# Nanobody design against a protein adenylyltransferase

Target sequence: MATEDISTRLAQLKPKLEQEYPISELGIFGSYARGEQQPDSDLDILVAFDKPVTLFDLVRLENELTEELGIEVDLVTKDSLKPRVESRVRDDLVML

Starting nanobody, numbered sequentially along the chain: EVQLVESGGGLVQAGGSLRLSCVASGIISPNTGLAWYRQPPGNERDWVATIKGVLKEYADSVKGRFTVSRDNAKNTLYLQMNSLEPEDTATYYCWDLRREIWGQGTLVTVSS

This is the structural model for those sequences.
Amino acid sequence: MATEDISTRLAQLKPKLEQEYPISELGIFGSYARGEQQPDSDLDILVAFDKPVTLFDLVRLENELTEELGIEVDLVTKDSLKPRVESRVRDDLVML
Amino acid sequence: EVQLVESGGGLVQAGGSLRLSCVASGIISPNTGLAWYRQPPGNERDWVATIKGVLKEYADSVKGRFTVSRDNAKNTLYLQMNSLEPEDTATYYCWDLRREIWGQGTLVTVSS
């Protein structure tokens, strides 16, 4: 699936997800954002929340995205990034 | 298919320590959510700890005493258990949150 198709699909899903989860940011980074993905590449998604969630909630959202997109999703929270890694993620980031 | 195998259980006196291991037999993403649960004799399975990437969460009953970690190169999840109490006696299981699979368990007995 091309990066533009994934971005469109995520943008269509975003309103529904925002009703289920306290999402404040949602974006694509990594190989898919750079157009460098391989057939077995995970889709890297950055998420931020404006209220606390559990790791169970995070995994549930990750599993839901994997099912909806048909691609293995690696959901990463903004708060879990170290400053050096966060800078690199932001260089790639495609916000939705 | 991924299989999970726990080990490291045994008999230990109260106040003692044990380190449990859970080895996965397949490829698991470094960011896969993995958890430890425990089932005391005659009781329900209770959540103990979860790890996903660098994120860790613990049940209140084990905070400060247990530490979850993983070695991605060895495809292994660990539970370091310190200051063990008789109430920690249980069969301990690892759980893959994405695939929803359990290991077979390892028994920990804490004697007073």

All structures and binding effects described here are computed, not measured.

## Round 1: V54I

The binder's V54, in CDR2, rests against the target's helical S80 and is lengthened to isoleucine. The mutant comes out level with the starting design in the prediction, so the start remains the incumbent. I54 touches the same serine, and its extra carbon apparently finds nothing new to cover.

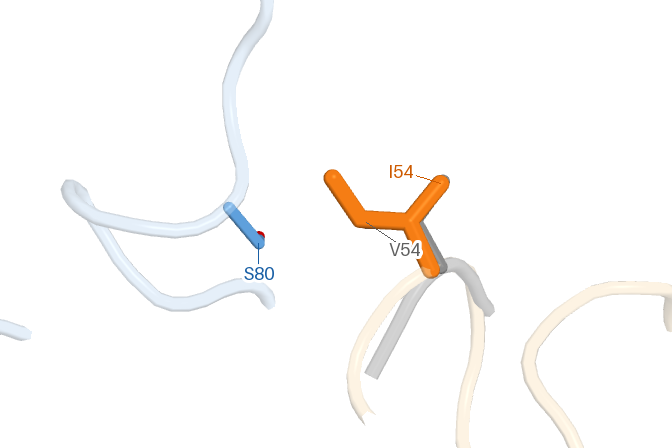
V54I beside the target's S80, with the old side chain gray, the new one orange and target residues blue. In every panel, a dashed line is a polar contact in that particular model; the text counts only contacts that most of the models share.

## Round 2: G33S

Binder G33, in CDR1, only grazes V59 on a target helix. With serine there, the design comes out behind in the prediction and is dropped. S33 does press against V59, and the binder's K52 gains a salt bridge to target D74 and a hydrogen bond to the backbone of target L75. These gains do not explain the loss, though a hydroxyl may be a poor neighbor for the nonpolar valine.

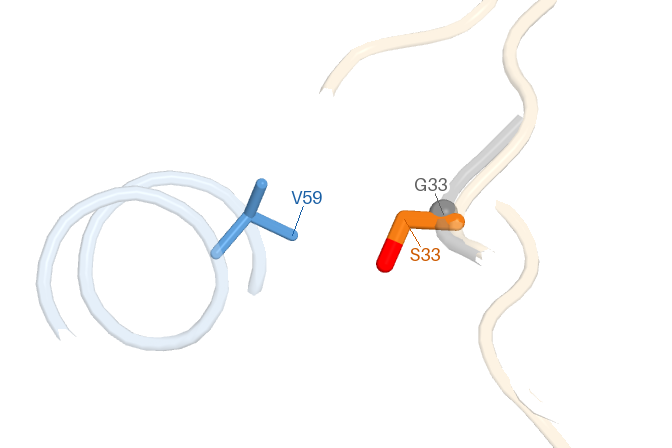
G33S next to the target's V59.

## Round 3: G33I and T50V

Two binder positions become hydrophobic: G33, at the edge of target V59, and T50 in CDR2, which lies against target L55. The prediction puts the pair far behind the incumbent. No reliable binding arrangement emerges, so there are no new contacts to read. Crowding at position 33 would fit the serine result, but neither mutation is tested alone.

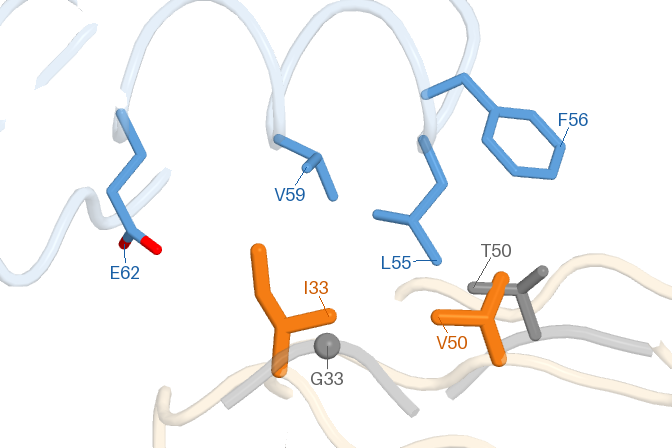
G33I and T50V with the target's L55, F56, V59 and E62.

## Round 4: S29R

The binder's S29, in CDR1, sits just within reach of D42 in a target loop. Arginine in its place comes out ahead in the prediction, and this design becomes the incumbent. R29 lies along D42 and forms salt bridges with it and with target E72. A long, positive side chain probably suits this acidic patch because it reaches carboxylates that serine can hardly approach.

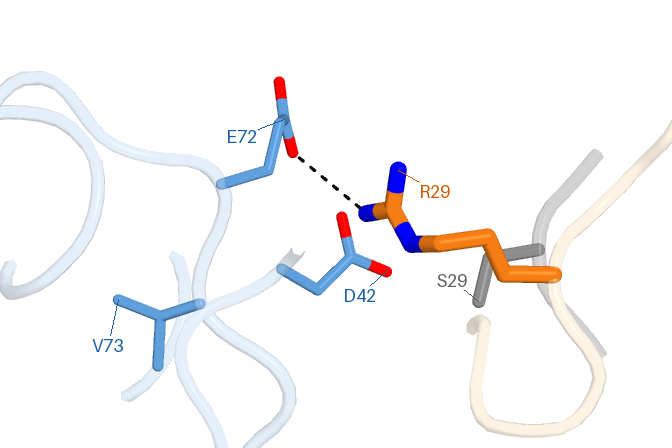
S29R with the target's D42, E72 and V73.

## Round 5: I51P

Proline replaces the binder's I51, a CDR2 residue in marginal contact with target L55. This variant falls far behind in the prediction and is discarded. The model cannot place it on the target with confidence. Proline restricts the backbone and lacks an amide hydrogen, so it may distort the segment that presents the neighboring T50 and K52.

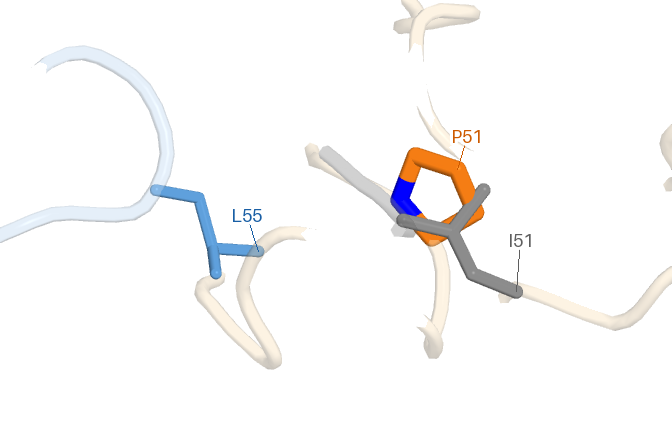
I51P near the target's L55, with the variant laid onto the earlier design's pose.

## Round 6: T32R

Binder T32, in CDR1, has no consistent contact with the target and is changed to arginine. The prediction shows a tie, and the incumbent stays. R32 forms a salt bridge with target E72. In the binder's CDR3, R98 gains a salt bridge to target E62, while its side chain and the L97 backbone hydrogen-bond to target N63. Why this brings no advantage is unclear, although R29 already pairs with E72 in the incumbent.

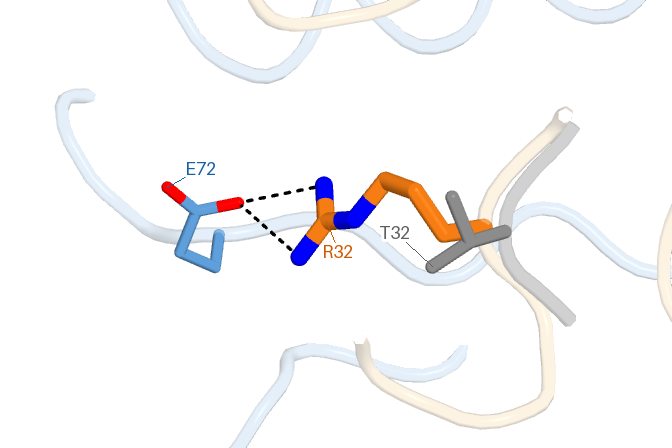
T32R and the target's E72.

## Round 7: L55F

The binder's own L55, in CDR2, nestles against the target's L55 and S80. Swapping it for phenylalanine leaves the design far behind in the prediction, and leucine is retained. F55 touches the same residues, so the contacts do not account for the drop. A rigid, flat ring may fit this spot less well than a smaller, branched side chain.

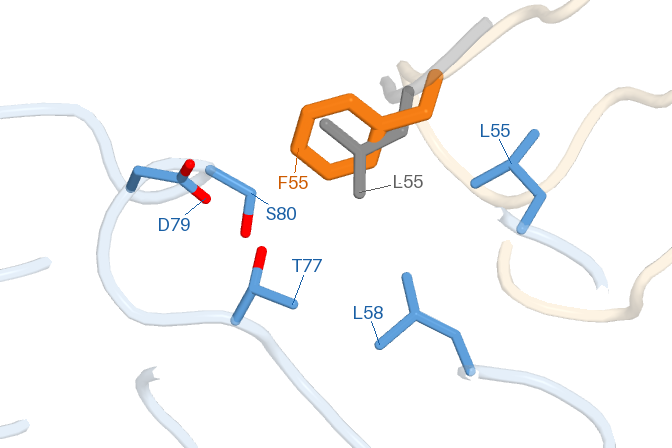
Binder mutation L55F among the target's L55, L58, T77, D79 and S80.

## Round 8: L97F

Binder L97, in CDR3, covers F56 and V59 on the target helix and is changed to phenylalanine. The mutant comes out ahead in the prediction and takes over as incumbent, carrying S29R with it. F97 keeps both partners, and its backbone hydrogen-bonds to target N63. The likely benefit is a broader nonpolar face against this hydrophobic patch, which offers an aromatic neighbor in F56.

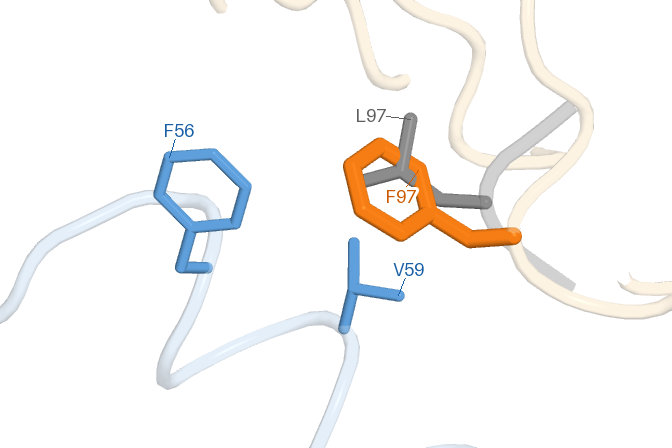
L97F against the target's F56 and V59.

## Round 9: K52W

In the binder's CDR2, K52 leans on target L58, forms a salt bridge with E62 and hydrogen-bonds to the backbone of L75. Tryptophan here comes out far behind in the prediction and is not kept. W52 spreads across target L55, L58, V59, E62 and L75 and hydrogen-bonds to E62, but the salt bridge and the backbone bond are gone. The binder's N31 also loses contacts with target D74 and L75. Wider coverage seems a poor substitute for a slender, positive side chain beside these acidic groups.

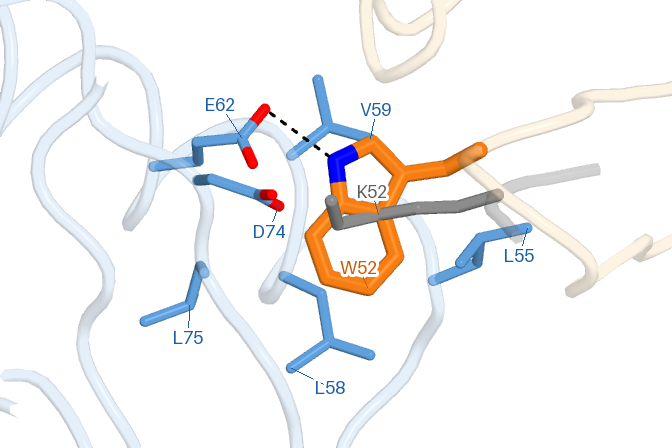
K52W with the target's L55, L58, V59, E62, D74 and L75.

## Round 10: K52I and F97L

Isoleucine replaces binder K52, the partner of target L58, E62 and L75, while F97, over target F56 and V59, reverts to leucine. Together they land far behind the incumbent in the prediction, with no dependable docked structure. Losing the lysine's charge is a plausible cause, as with tryptophan, but the round also undoes a favorable mutation and cannot separate the two effects.

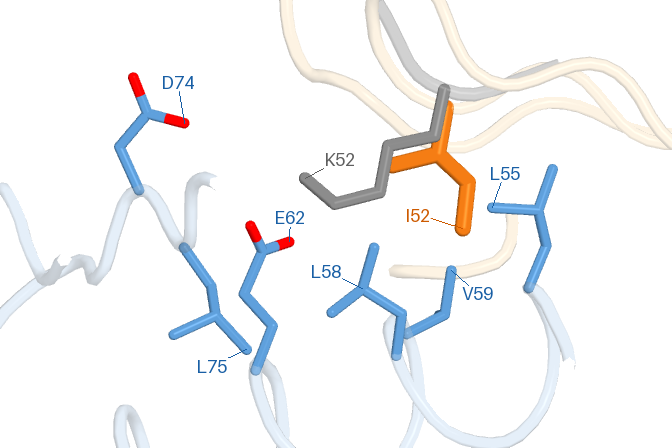
K52I among the target's L55, L58, V59, E62, D74 and L75, with the variant laid onto the earlier design's pose.

## Round 11: T50I

The binder's T50, which contacts target L55, becomes isoleucine. The result is neither ahead nor behind in the prediction, so threonine stays. I50 reaches target F56 as well as L55, and binder K52 adds contact with target L55 and a salt bridge to D74. Position 50 thus appears to tolerate a branched hydrophobe, which makes G33I the likelier source of trouble in round 3.

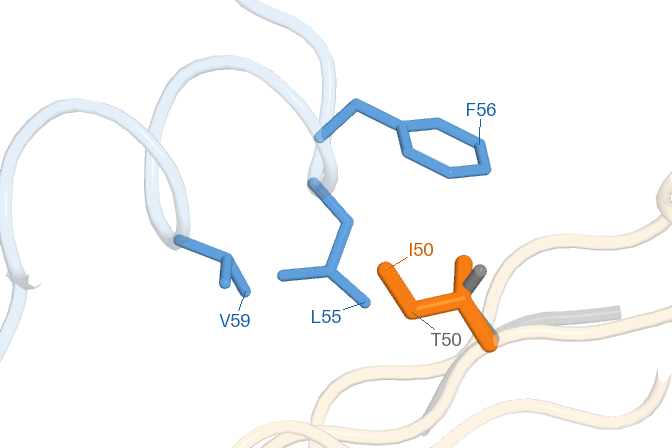
T50I with the target's L55, F56 and V59.

## Round 12: T32R and E100R

Arginine goes into binder positions 32 in CDR1 and 100 in CDR3, where neither the threonine nor the glutamate makes a lasting target contact. The double mutant comes out ahead in the prediction, and both mutations join S29R and L97F in the incumbent. R32 forms salt bridges with target D42, E72 and D74, R100 pairs with E67 on the target helix, and R29 gains a hydrogen bond to the backbone of target D40.

Adding positive charge while removing a negative one plausibly suits this acidic surface. T32R alone was neutral on an earlier incumbent and E100R is never tested alone, so the credit belongs to the pair.

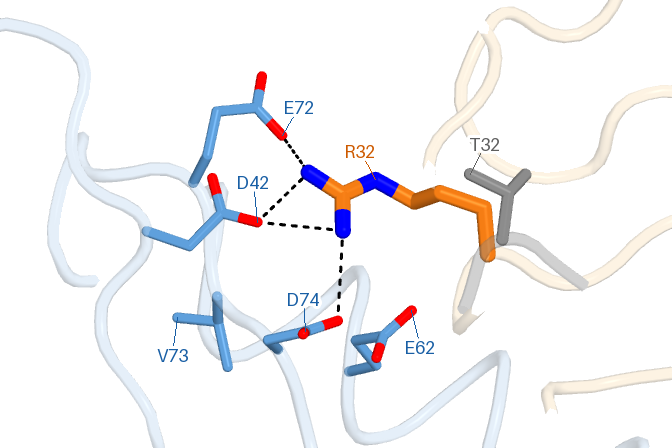
T32R with the target's D42, E62, E72, V73 and D74.

## Round 13: F97L

Binder F97 lies on target F56 and V59, with its backbone bonded to N63, and is returned to leucine. In the prediction the reversion comes out behind, so phenylalanine remains. L97 keeps all these contacts, including the hydrogen bond. The ring's advantage therefore probably comes from how fully it covers the patch, and not from the bond to N63.

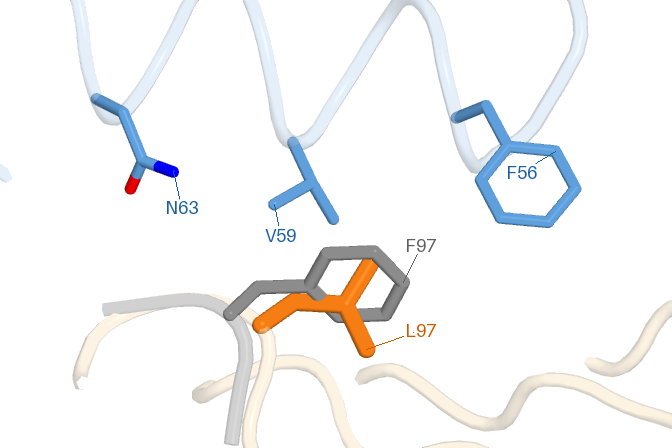
F97L beside the target's F56, V59 and N63.

## Round 14: T50I

Isoleucine again replaces binder T50 beside target L55, now with R32 and R100 present. The prediction rates it even with the incumbent, which is unchanged. As before, I50 extends to target F56 and binder K52 picks up target L55. With F97 already on F56, more nonpolar contact there may have little to add.

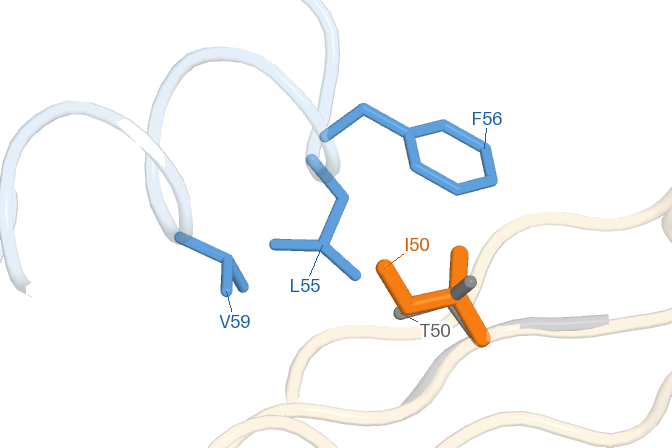
T50I near the target's L55, F56 and V59.

## Round 15: R98K

The binder's R98, in CDR3, forms salt bridges with target E62 and E72 and hydrogen-bonds to N63 and the V73 backbone. Lysine comes out behind in the prediction, and arginine is kept. K98 preserves the salt bridges and the V73 bond but trades N63 for T66. CDR1 also rearranges: binder R32 loses target D42 and E72, while R29 gives up the D40 backbone and gains D44 and D74. Charge alone seems insufficient here, perhaps because arginine's broad guanidinium group organizes the surrounding polar network better.

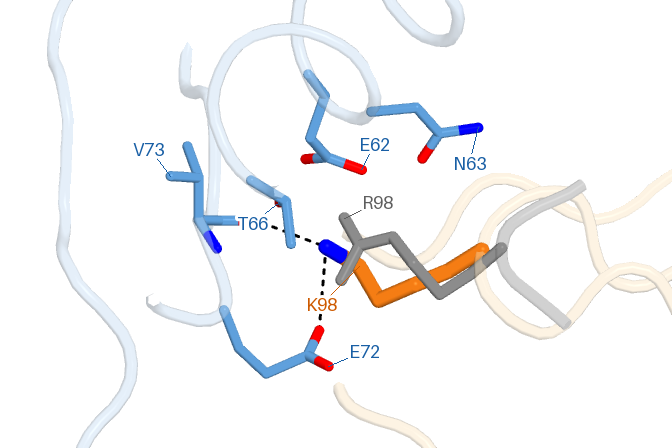
R98K with the target's E62, N63, T66, E72 and V73.

## Round 16: N31G

Binder N31, in CDR1, sits against D74 on a target strand and hydrogen-bonds to it and to the L75 backbone. Cutting it back to glycine is a draw in the prediction, and the incumbent stands. G31 only skims target E62 and D74, and the salt bridge to D74 passes from binder R32 to K52. The asparagine's bonds appear dispensable, possibly because D74 still has a charged partner.

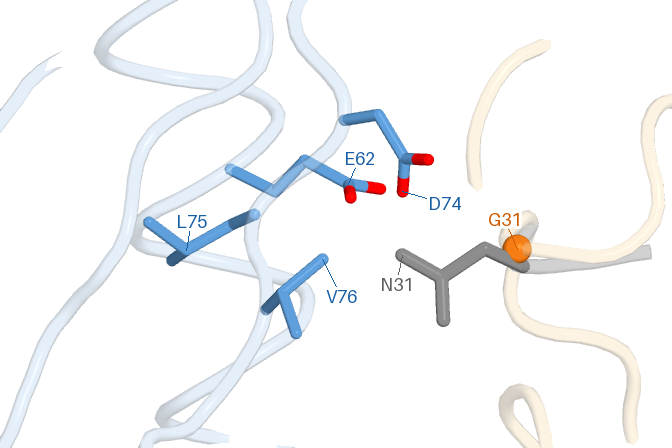
N31G with the target's E62, D74, L75 and V76.

## Round 17: K56L

The binder's K56, in CDR2, brushes target L55 and is changed to leucine. The two designs finish about level in the prediction, so lysine stays. L56 is just as peripheral, and binder R29 loses its bond to the backbone of target D40. This position probably engages the target too little for a hydrophobic side chain to help.

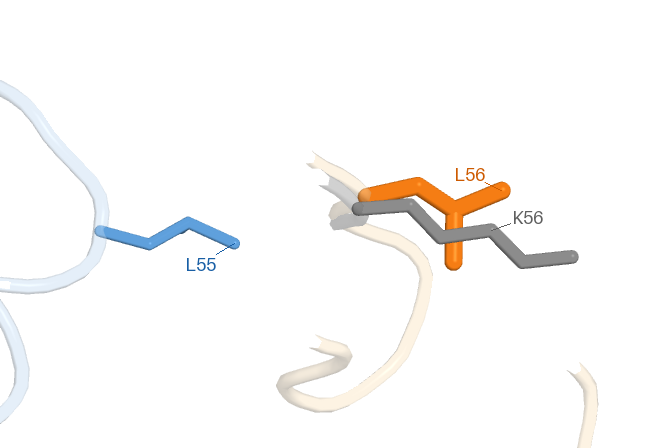
K56L near the target's L55.

## Round 18: T50I and F97L

Binder T50, next to target L55, becomes isoleucine, while F97, which contacts target F56, V59 and N63, becomes leucine. The combination keeps pace with the incumbent in the prediction but does not replace it. L97 retains the same partners, I50 adds target F56, and binder K52 touches target L55. Since F97L alone came out behind on this same incumbent, I50 appears to compensate, perhaps by covering part of F56 that leucine leaves exposed.

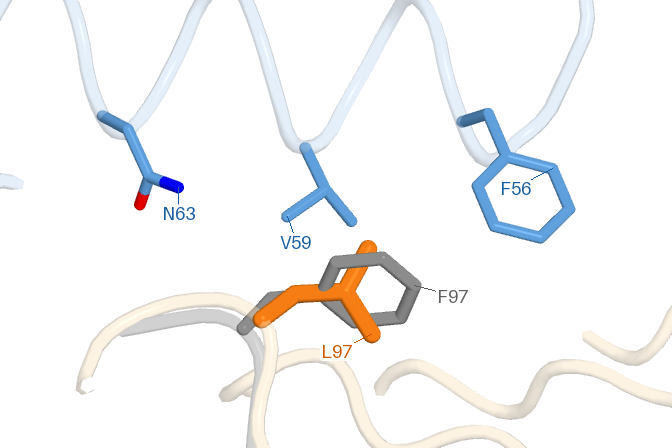
F97L with the target's F56, V59 and N63.

## Round 19: R29K

Binder R29 lies along target D42, forms a salt bridge with it and hydrogen-bonds to the D40 backbone. With lysine instead, the prediction is essentially unchanged, and the incumbent holds. K29 keeps the contact and salt bridge with D42 but loses the backbone bond. Unlike position 98, this site seems to need only a long side chain with a positive tip.

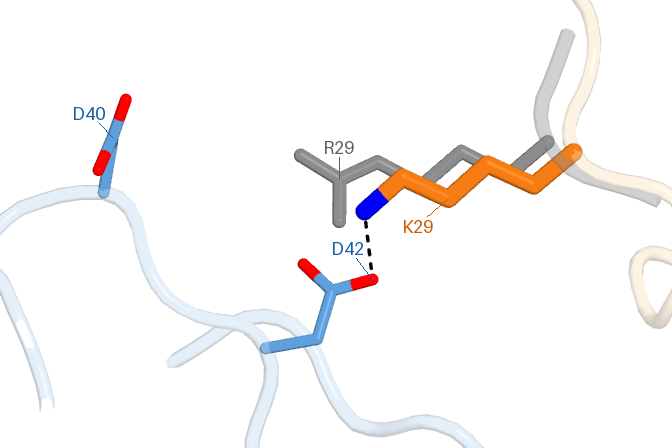
R29K beside the target's D40 and D42.

## The resulting design

The best design overall is the incumbent from round 12, carrying S29R, T32R, L97F and E100R. It comes out far ahead of the starting nanobody in the prediction, and its interface is modelled with confidence.

Final sequence: EVQLVESGGGLVQAGGSLRLSCVASGIIRPNRGLAWYRQPPGNERDWVATIKGVLKEYADSVKGRFTVSRDNAKNTLYLQMNSLEPEDTATYYCWDFRRRIWGQGTLVTVSS

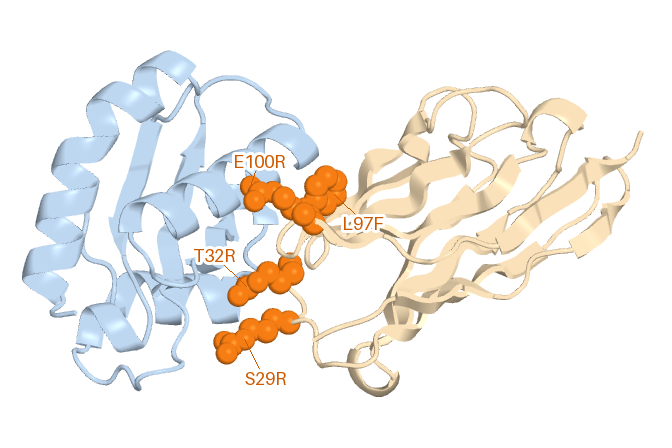
The whole final complex, with the target pale blue, the binder pale orange and the side chains that differ from the start shown as orange spheres.

## What this target wants from a binder

The predictions favor positive side chains facing the target's acidic D42, E62, E67, E72 and D74. On the binder, that means arginine or lysine at 29, lysine at 52, arginine in preference to lysine at 98, and arginines at 32 and 100, which are supported as a pair.

They also favor well-fitted nonpolar cover for the target's helical L55, F56 and V59. Phenylalanine is preferred at binder position 97, though leucine does as well when position 50 is isoleucine. Leucine suits binder position 55. The binder's framework W47 lies against target F56, and its E57 contacts target T54 and the L55 backbone, but neither is varied. Binder positions 31, 50, 54 and 56 tolerate the single substitutions tried without gaining from them.

The predictions argue against enlarging binder G33, placing proline at 51, putting phenylalanine at 55 or exchanging K52 for a hydrophobic residue. Extra contacts alone are a poor guide, since the designs favored here match both the charge and the shape of the surface they meet.